The starting design is an 81-residue helical minibinder that lays its second and third helices, along with nearby loops, against a bacterial cupin type-2 domain-containing protein.

Target sequence: MIKKAKDLPIDLEPNLKGGKDTVRIVNILQKNEMYGTGRLFGVSIIPPGGSIGQHTHVGDFETYYILKGKALVNDNGNICELGPGDMTQCKEGDFHSIENIGDVDLEYLAVILYSVKE

Starting binder: NSKEKLFKIIDKIVDIVGEYQKKEGVPNVDLTAKNMRKQLKKLAKKLPPEELKKILIDFAYDNLKDNPELLERVKELIEKQ

This is the structural model for those sequences.
């Protein structure tokens, strides 16, 4: 399977999880292309001052890898500024939020996989 | 009491999500549903009802957003509590 960048589906998520502004999600894989292992494999794009509100992962976990911009992440109460090349993982059962604290679009890889831990 | 009602609603929500995932061909749904149920019940024991309702609404959105009719039915179940 090969997709060109212009053909990747984009979801618009206004006020996602009670956050600010609209998050764009560029789907590298659609959910039905993940073989049931997860529900998100894409690039999230958050405009300056935008955010995803605090939310809890149930039965899954989420990893961010920062590509561009500057983020303020709250990972289950641990607050940190992240830039390009930095990562964070919200573990199963934890909560997190992310805000663009820079002056350019924040772009990061986001992957959500289902938890199969006993 | 209201916690017992929430536990029954959690069971129903997880069953609905699991049946939807099975129809979509997702493997290992029984294992993921077991984990989802366990975690939601754990949260229900320690969180106020309003915080739990937000988590349940987010959970429903995350798993059912591609089926808006089913999502709205589940949101109604959550909001009646």
């Amino acid at each position: 399977m090969i997709k060109k960048a212009k053909d990747l589906p984009i979801d618009l998520e206004p006020n996602l999880k009670g956050g600010k502004d609209t998050v764009r999600i560029v789907n590298i894989l659609q959910k039905n292309e993940m073989y049931g292992t997860g529900r998100l494999f894409g690039v999230s794009i958050i405009p300056p001052g935008g955010s995803i509100g605090q939310h809890t992962h149930v039965g899954d976990f989420e990893t961010y890898y920062i590509l561009k911009g500057k983020a303020l992440v709250n990972d289950n109460g641990n607050i940190c500024e992240l830039g390009p090349g930095d990562m964070t993982q919200c573990k199963e059962g934890d909560f997190h939020s992310i805000e663009n604290i820079g002056d350019v679009d924040l772009e990061y890889l986001a992957v959500i996989l289902y938890s199969v831990k006993e | 009491n209201s916690k017992e009602k929430l536990f029954k609603i959690i069971d129903k929500i997880v069953d609905i999500v699991g049946e939807y995932q099975k129809k979509e061909g997702v493997p290992n749904v029984d294992l993921t549903a077991k984990n989802m149920r366990k975690q939601l019940k754990k949260l229900a024991k320690k969180l106020p009802p309003e915080e739990l309702k937000k988590i349940l609404i987010d959970f429903a959105y995350d798993n059912l957003k591609d089926n808006p009719e089913l999502l709205e039915r589940v949101k109604e179940l959550i909001e009646k509590q």

Binder Leu40 and Phe59 rest against target Val58, and binder Ile55 against target Thr56. Binder Asp62, Lys65 and Asp66 form salt bridges, while the loop before helix 2 meets target Tyr35 and Gly36. All structures and binding effects here are computed, and confirming them would take experiments.

## Met36His and Leu43Met

This pair of helix 2 substitutions is predicted to be harmful. Binder Met36 lay against target Tyr114, whereas the more polar histidine only grazes target Val58 and Gly59. Binder Met43 makes firmer contact with Val58. Losing the tyrosine contact may outweigh that gain, but the two effects cannot be separated.

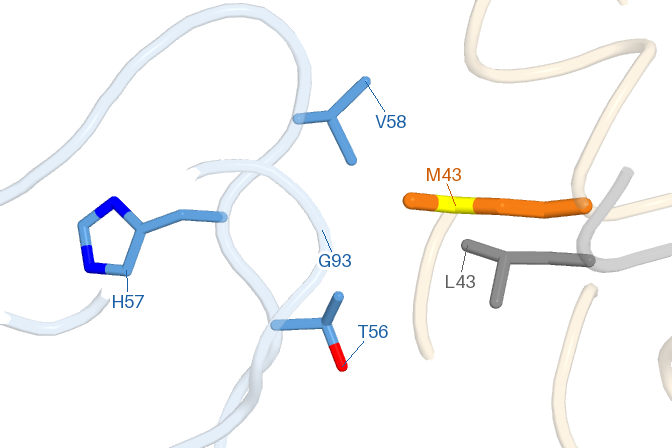
Leu43Met near target Thr56, Val58 and Gly93, with the old side chain gray, the new one orange and target residues blue. These views use one predicted model apiece and draw its polar contacts as dashes; the text follows the consensus of the predictions, so the two can differ.

## Asn35Met

Asn35Met is predicted to be neutral. The helix 2 asparagine hydrogen-bonded to the backbone of target Ser115 and Lys117; methionine instead lies along those residues and Glu118. Packing seems to compensate for the lost bonds, and the starting design remains the reference.

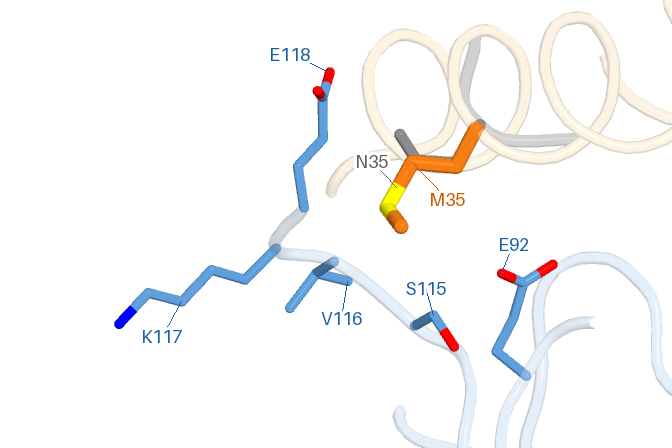
Asn35Met beside target Ser115, Lys117 and Glu118.

## Gln39Ser and Asp58Phe

Together, these substitutions are predicted to be harmless but bring no gain, so neither is kept. On helix 2, serine retains a hydrogen bond to target Glu92 but loses the one to the Gly59 backbone. On helix 3, phenylalanine settles against target Lys17 and His55, which aspartate hardly reached. Gains and losses may cancel.

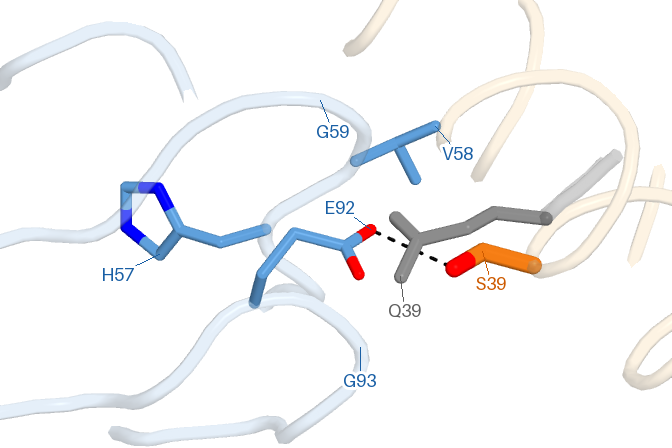
Gln39Ser with target Val58, Gly59 and Glu92.

## Asp58Glu

Lengthening this acidic side chain by one carbon is predicted to be deleterious. Glutamate, like aspartate, only skims the target. Elsewhere, binder Lys54 loses its hydrogen bond to the target Gln54 backbone and binder Leu31 leaves target Val116, though other packing appears. The contacts offer no clear explanation.

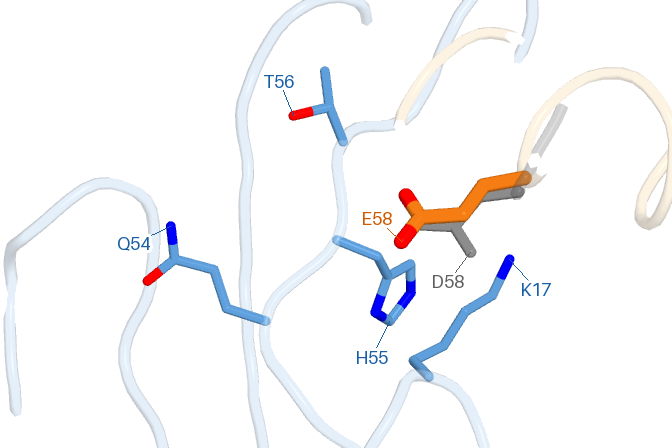
Asp58Glu near target Lys17, Gln54, His55 and Thr56.

## Ile55Leu

Ile55Leu, on helix 3, is predicted to be beneficial, and this variant becomes the reference. Both side chains sit against target Thr56, so no new contact explains the gain. Leucine branches farther from the backbone and generally suits helices better, which may contribute.

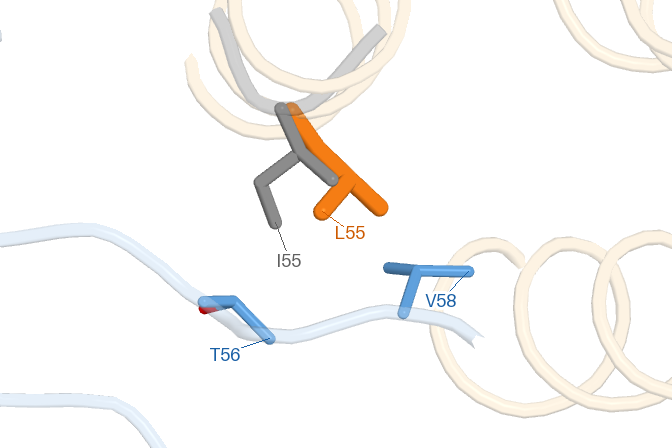
Ile55Leu beside target Thr56 and Val58.

## Pro27Arg

The loop substitution Pro27Arg is predicted to be helpful and joins Leu55 in the reference. Proline simply rested on target Tyr35 and Gly36. Arginine hydrogen-bonds to the Tyr35 backbone and forms a backbone-to-backbone bond with Gly36. Nearby, binder Val26, Asn28 and Leu31 gain contacts with target Tyr114, Val116 and Glu118, respectively. Replacing proline frees the backbone and supplies an amide hydrogen, plausibly letting the loop fit more closely.

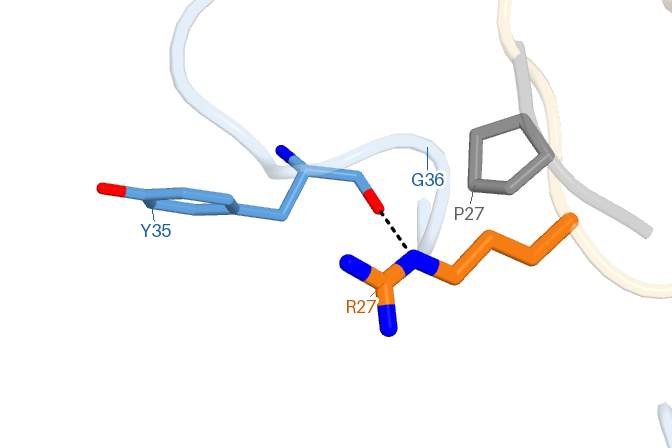
Pro27Arg next to target Tyr35 and Gly36.

## Gln39Arg and Leu43Val

This helix 2 variant is predicted to be strongly deleterious. Binder Arg39 forms a salt bridge with target Glu92 and binder Val43 meets target Val58, but the whole binder shifts. Its loop loses packing against target Gly36, Tyr114 and Val116. That displacement may cost more than the salt bridge earns, though neither substitution can be blamed alone.

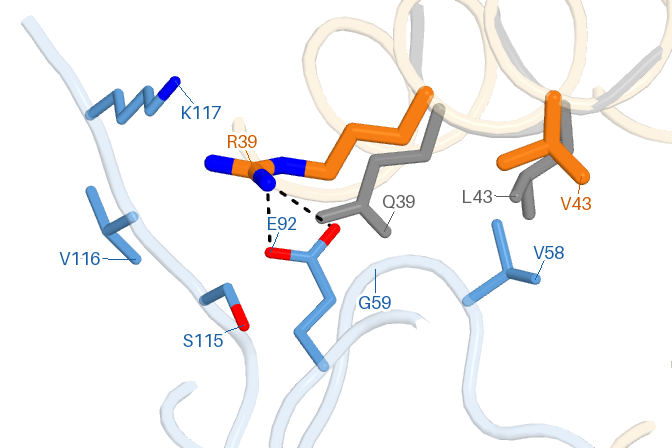
Gln39Arg and Leu43Val near target Val58, Gly59 and Glu92, with the old binder overlaid on the new pose.

## Val26Trp

Tryptophan in place of loop residue Val26 is predicted to be very harmful. It keeps the contact with target Tyr114 and adds one with Lys31. However, binder Arg27 loses its backbone bond and packing with target Gly36, and binder Asn28 leaves target Val116. The bulky ring appears to unseat its neighbors.

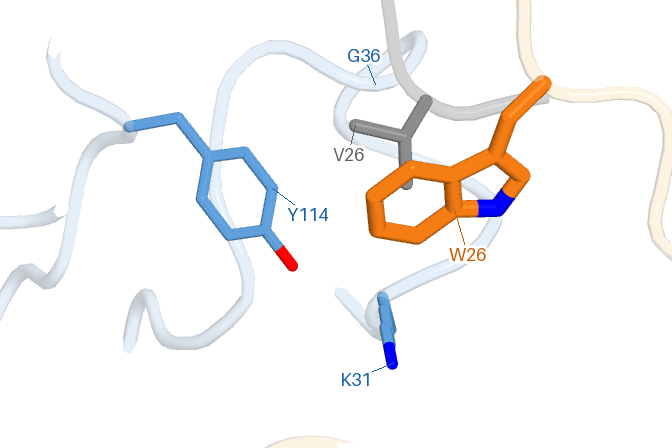
Val26Trp among target Lys31, Gly36 and Tyr114.

## Leu55Phe

A large deleterious effect is predicted for Leu55Phe. The ring touches target Val58 as well as Thr56, but adjacent binder Lys54 loses its bond to the target Gln54 backbone. Phenylalanine may be too bulky for a site that accommodates isoleucine and leucine.

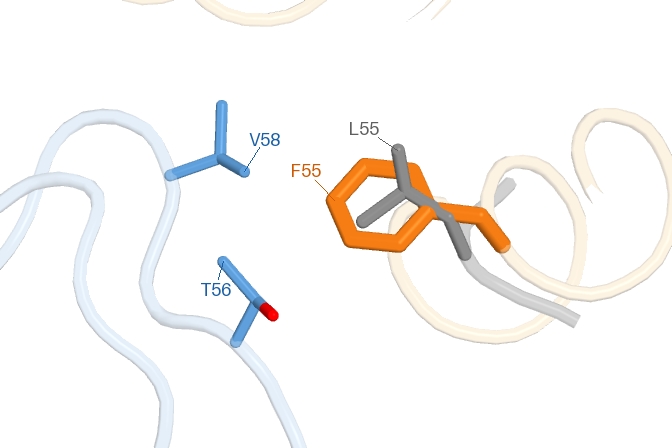
Leu55Phe beside target Thr56 and Val58.

## Val26Trp and Asp58Phe

Combining Val26Trp with Asp58Phe is predicted to be highly harmful. Phenylalanine again lies on target Lys17 and His55, while tryptophan spreads over target Lys31, Gly36 and Tyr114. Binder Arg27 once more loses its hold on Gly36. Since Val26Trp alone behaves similarly, it is the likely cause.

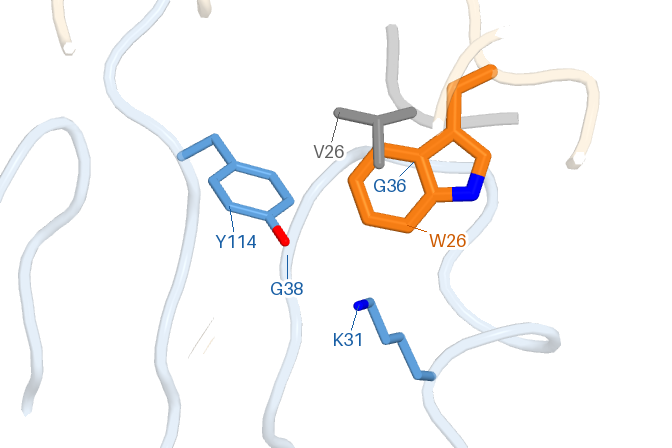
Val26Trp with target Lys31, Gly36, Gly38 and Tyr114.

## Tyr61His

On helix 3, Tyr61His is predicted to be deleterious. Tyrosine hydrogen-bonded to target Glu13, whereas histidine finds no lasting partner. Histidine can also donate a hydrogen bond, but is probably too short to do so here.

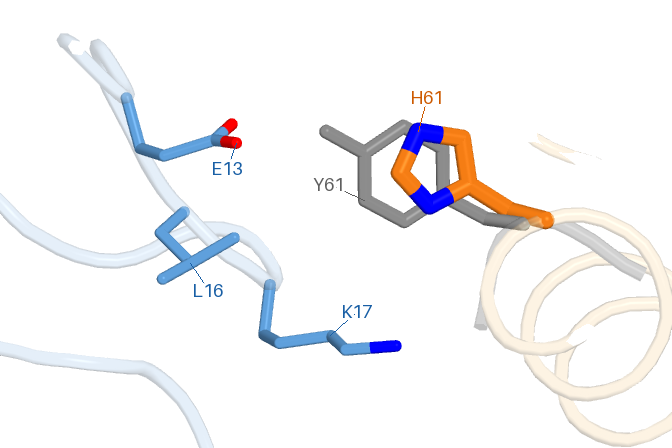
Tyr61His near target Glu13, Leu16 and Lys17.

## Gln39Glu

The predicted effect of Gln39Glu is neutral, leaving the reference unchanged. Glutamate gives up the hydrogen bonds to target Gly59 and Glu92 and only brushes Val58 and Gly93. This suggests those bonds add little overall, perhaps because water can satisfy the same groups.

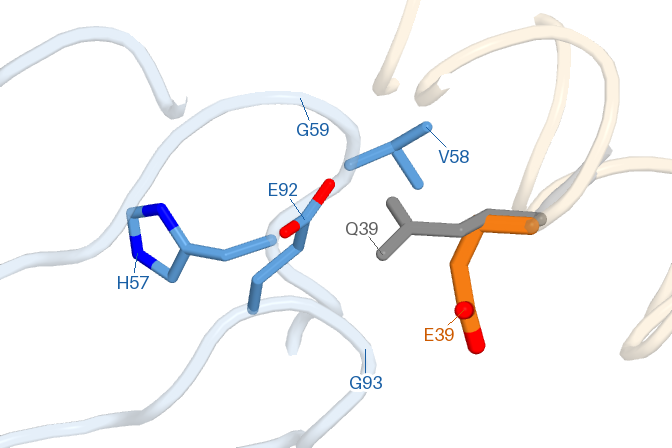
Gln39Glu with target Val58, Gly59, Glu92 and Gly93.

## Leu40Ala

Trimming Leu40 to alanine is predicted to be severely harmful. Leucine reached from helix 2 onto target Val58, which a lone methyl group scarcely meets. Binder Gln39 also loses its hydrogen bonds, but those seemed dispensable in Gln39Glu, so lost hydrophobic packing is the likelier cause. New salt bridges elsewhere do not compensate.

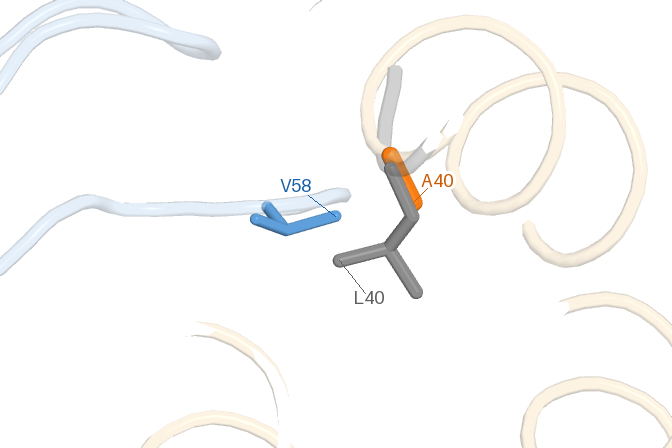
Leu40Ala opposite target Val58.

## Asp62Pro

Asp62Pro is predicted to be strongly deleterious. Aspartate formed salt bridges with target Lys17 and Arg39; proline merely rests against that arginine. Binder Tyr61 and Asp66 also lose their links to target Glu13 and Lys31. Beyond removing a charge, proline probably distorts helix 3.

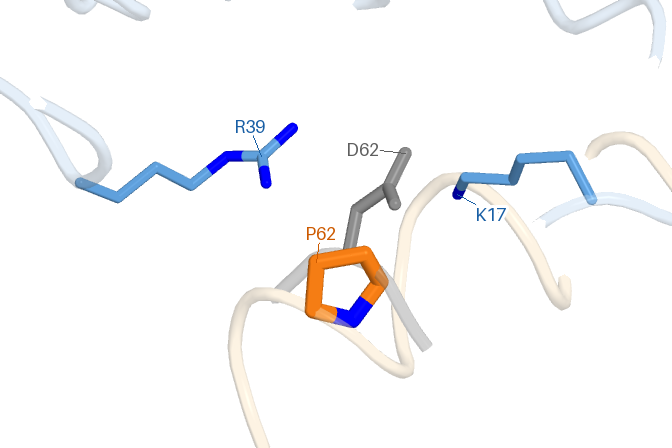
Asp62Pro beside target Lys17 and Arg39.

## Met36Ser and Gln39Leu

These helix 2 substitutions are predicted to be beneficial together, and both enter the reference. Serine largely gives up methionine's packing on target Val58 and Gly59, while binder Thr32 gains contact with Gly59. Leucine trades glutamine's hydrogen bonds for packing across target Val58, Glu92 and Gly93. A better nonpolar fit is plausible, although neither substitution is tested alone.

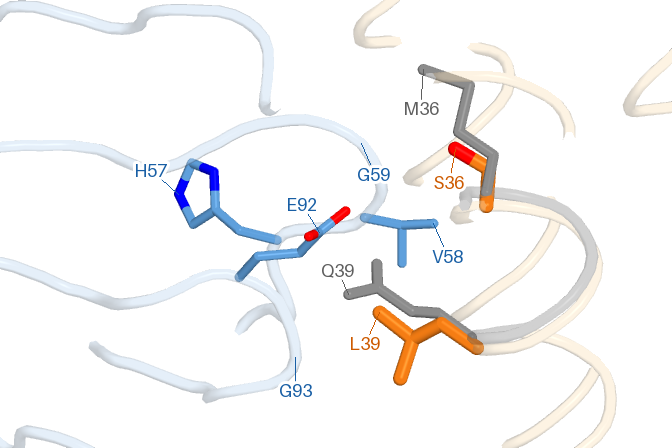
Gln39Leu and Met36Ser near target Val58, Gly59, Glu92 and Gly93.

## Asn63Met

Asn63Met, on helix 3, is predicted to be neutral and is not carried forward. Asparagine made only glancing contact with target Lys31, Arg39 and Tyr114. Methionine reaches target Gly59 instead, but that extra packing apparently adds little.

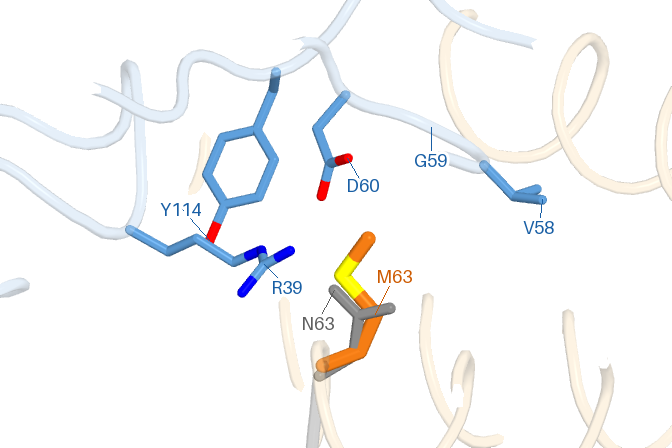
Asn63Met among target Arg39, Gly59 and Tyr114.

## The final design and what the target wants

The best design carries Pro27Arg, Met36Ser, Gln39Leu and Ile55Leu. It has a confidently modelled interface and is predicted to bind far better than the starting design.

Final binder: NSKEKLFKIIDKIVDIVGEYQKKEGVRNVDLTAKNSRKLLKKLAKKLPPEELKKLLIDFAYDNLKDNPELLERVKELIEKQ

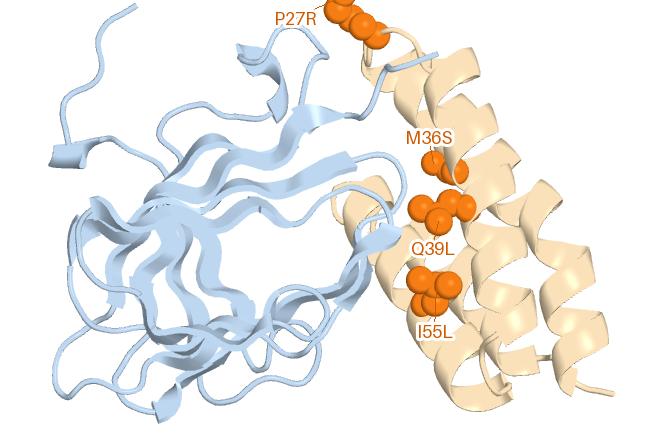
The final complex, with the target pale blue, the binder pale orange and side chains that differ from the start as orange spheres.

The predictions favor hydrophobic cover around target Val58 and Thr56, supplied by binder Leu39, Leu40, Leu55 and Phe59, with a small serine at position 36 accompanying Leu39. They also favor matched polar partners: binder Asp62 for target Lys17 and Arg39, and the long reach of binder Tyr61 for target Glu13. The salt bridges from binder Lys65 and Asp66 persist, though neither position is varied. In the binder loop, compact Val26 and arginine rather than proline at 27 support backbone pairing with target Gly36.

Binder positions 35 and 63 appear more tolerant, each accepting methionine. The predictions argue against tryptophan at 26, phenylalanine at 55, glutamate at 58, shorter side chains at 40 or 61, proline at 62, and the pairs His36 with Met43 and Arg39 with Val43. Here, a bulkier side chain that gains contacts while dislodging its neighbors tends to lower predicted affinity.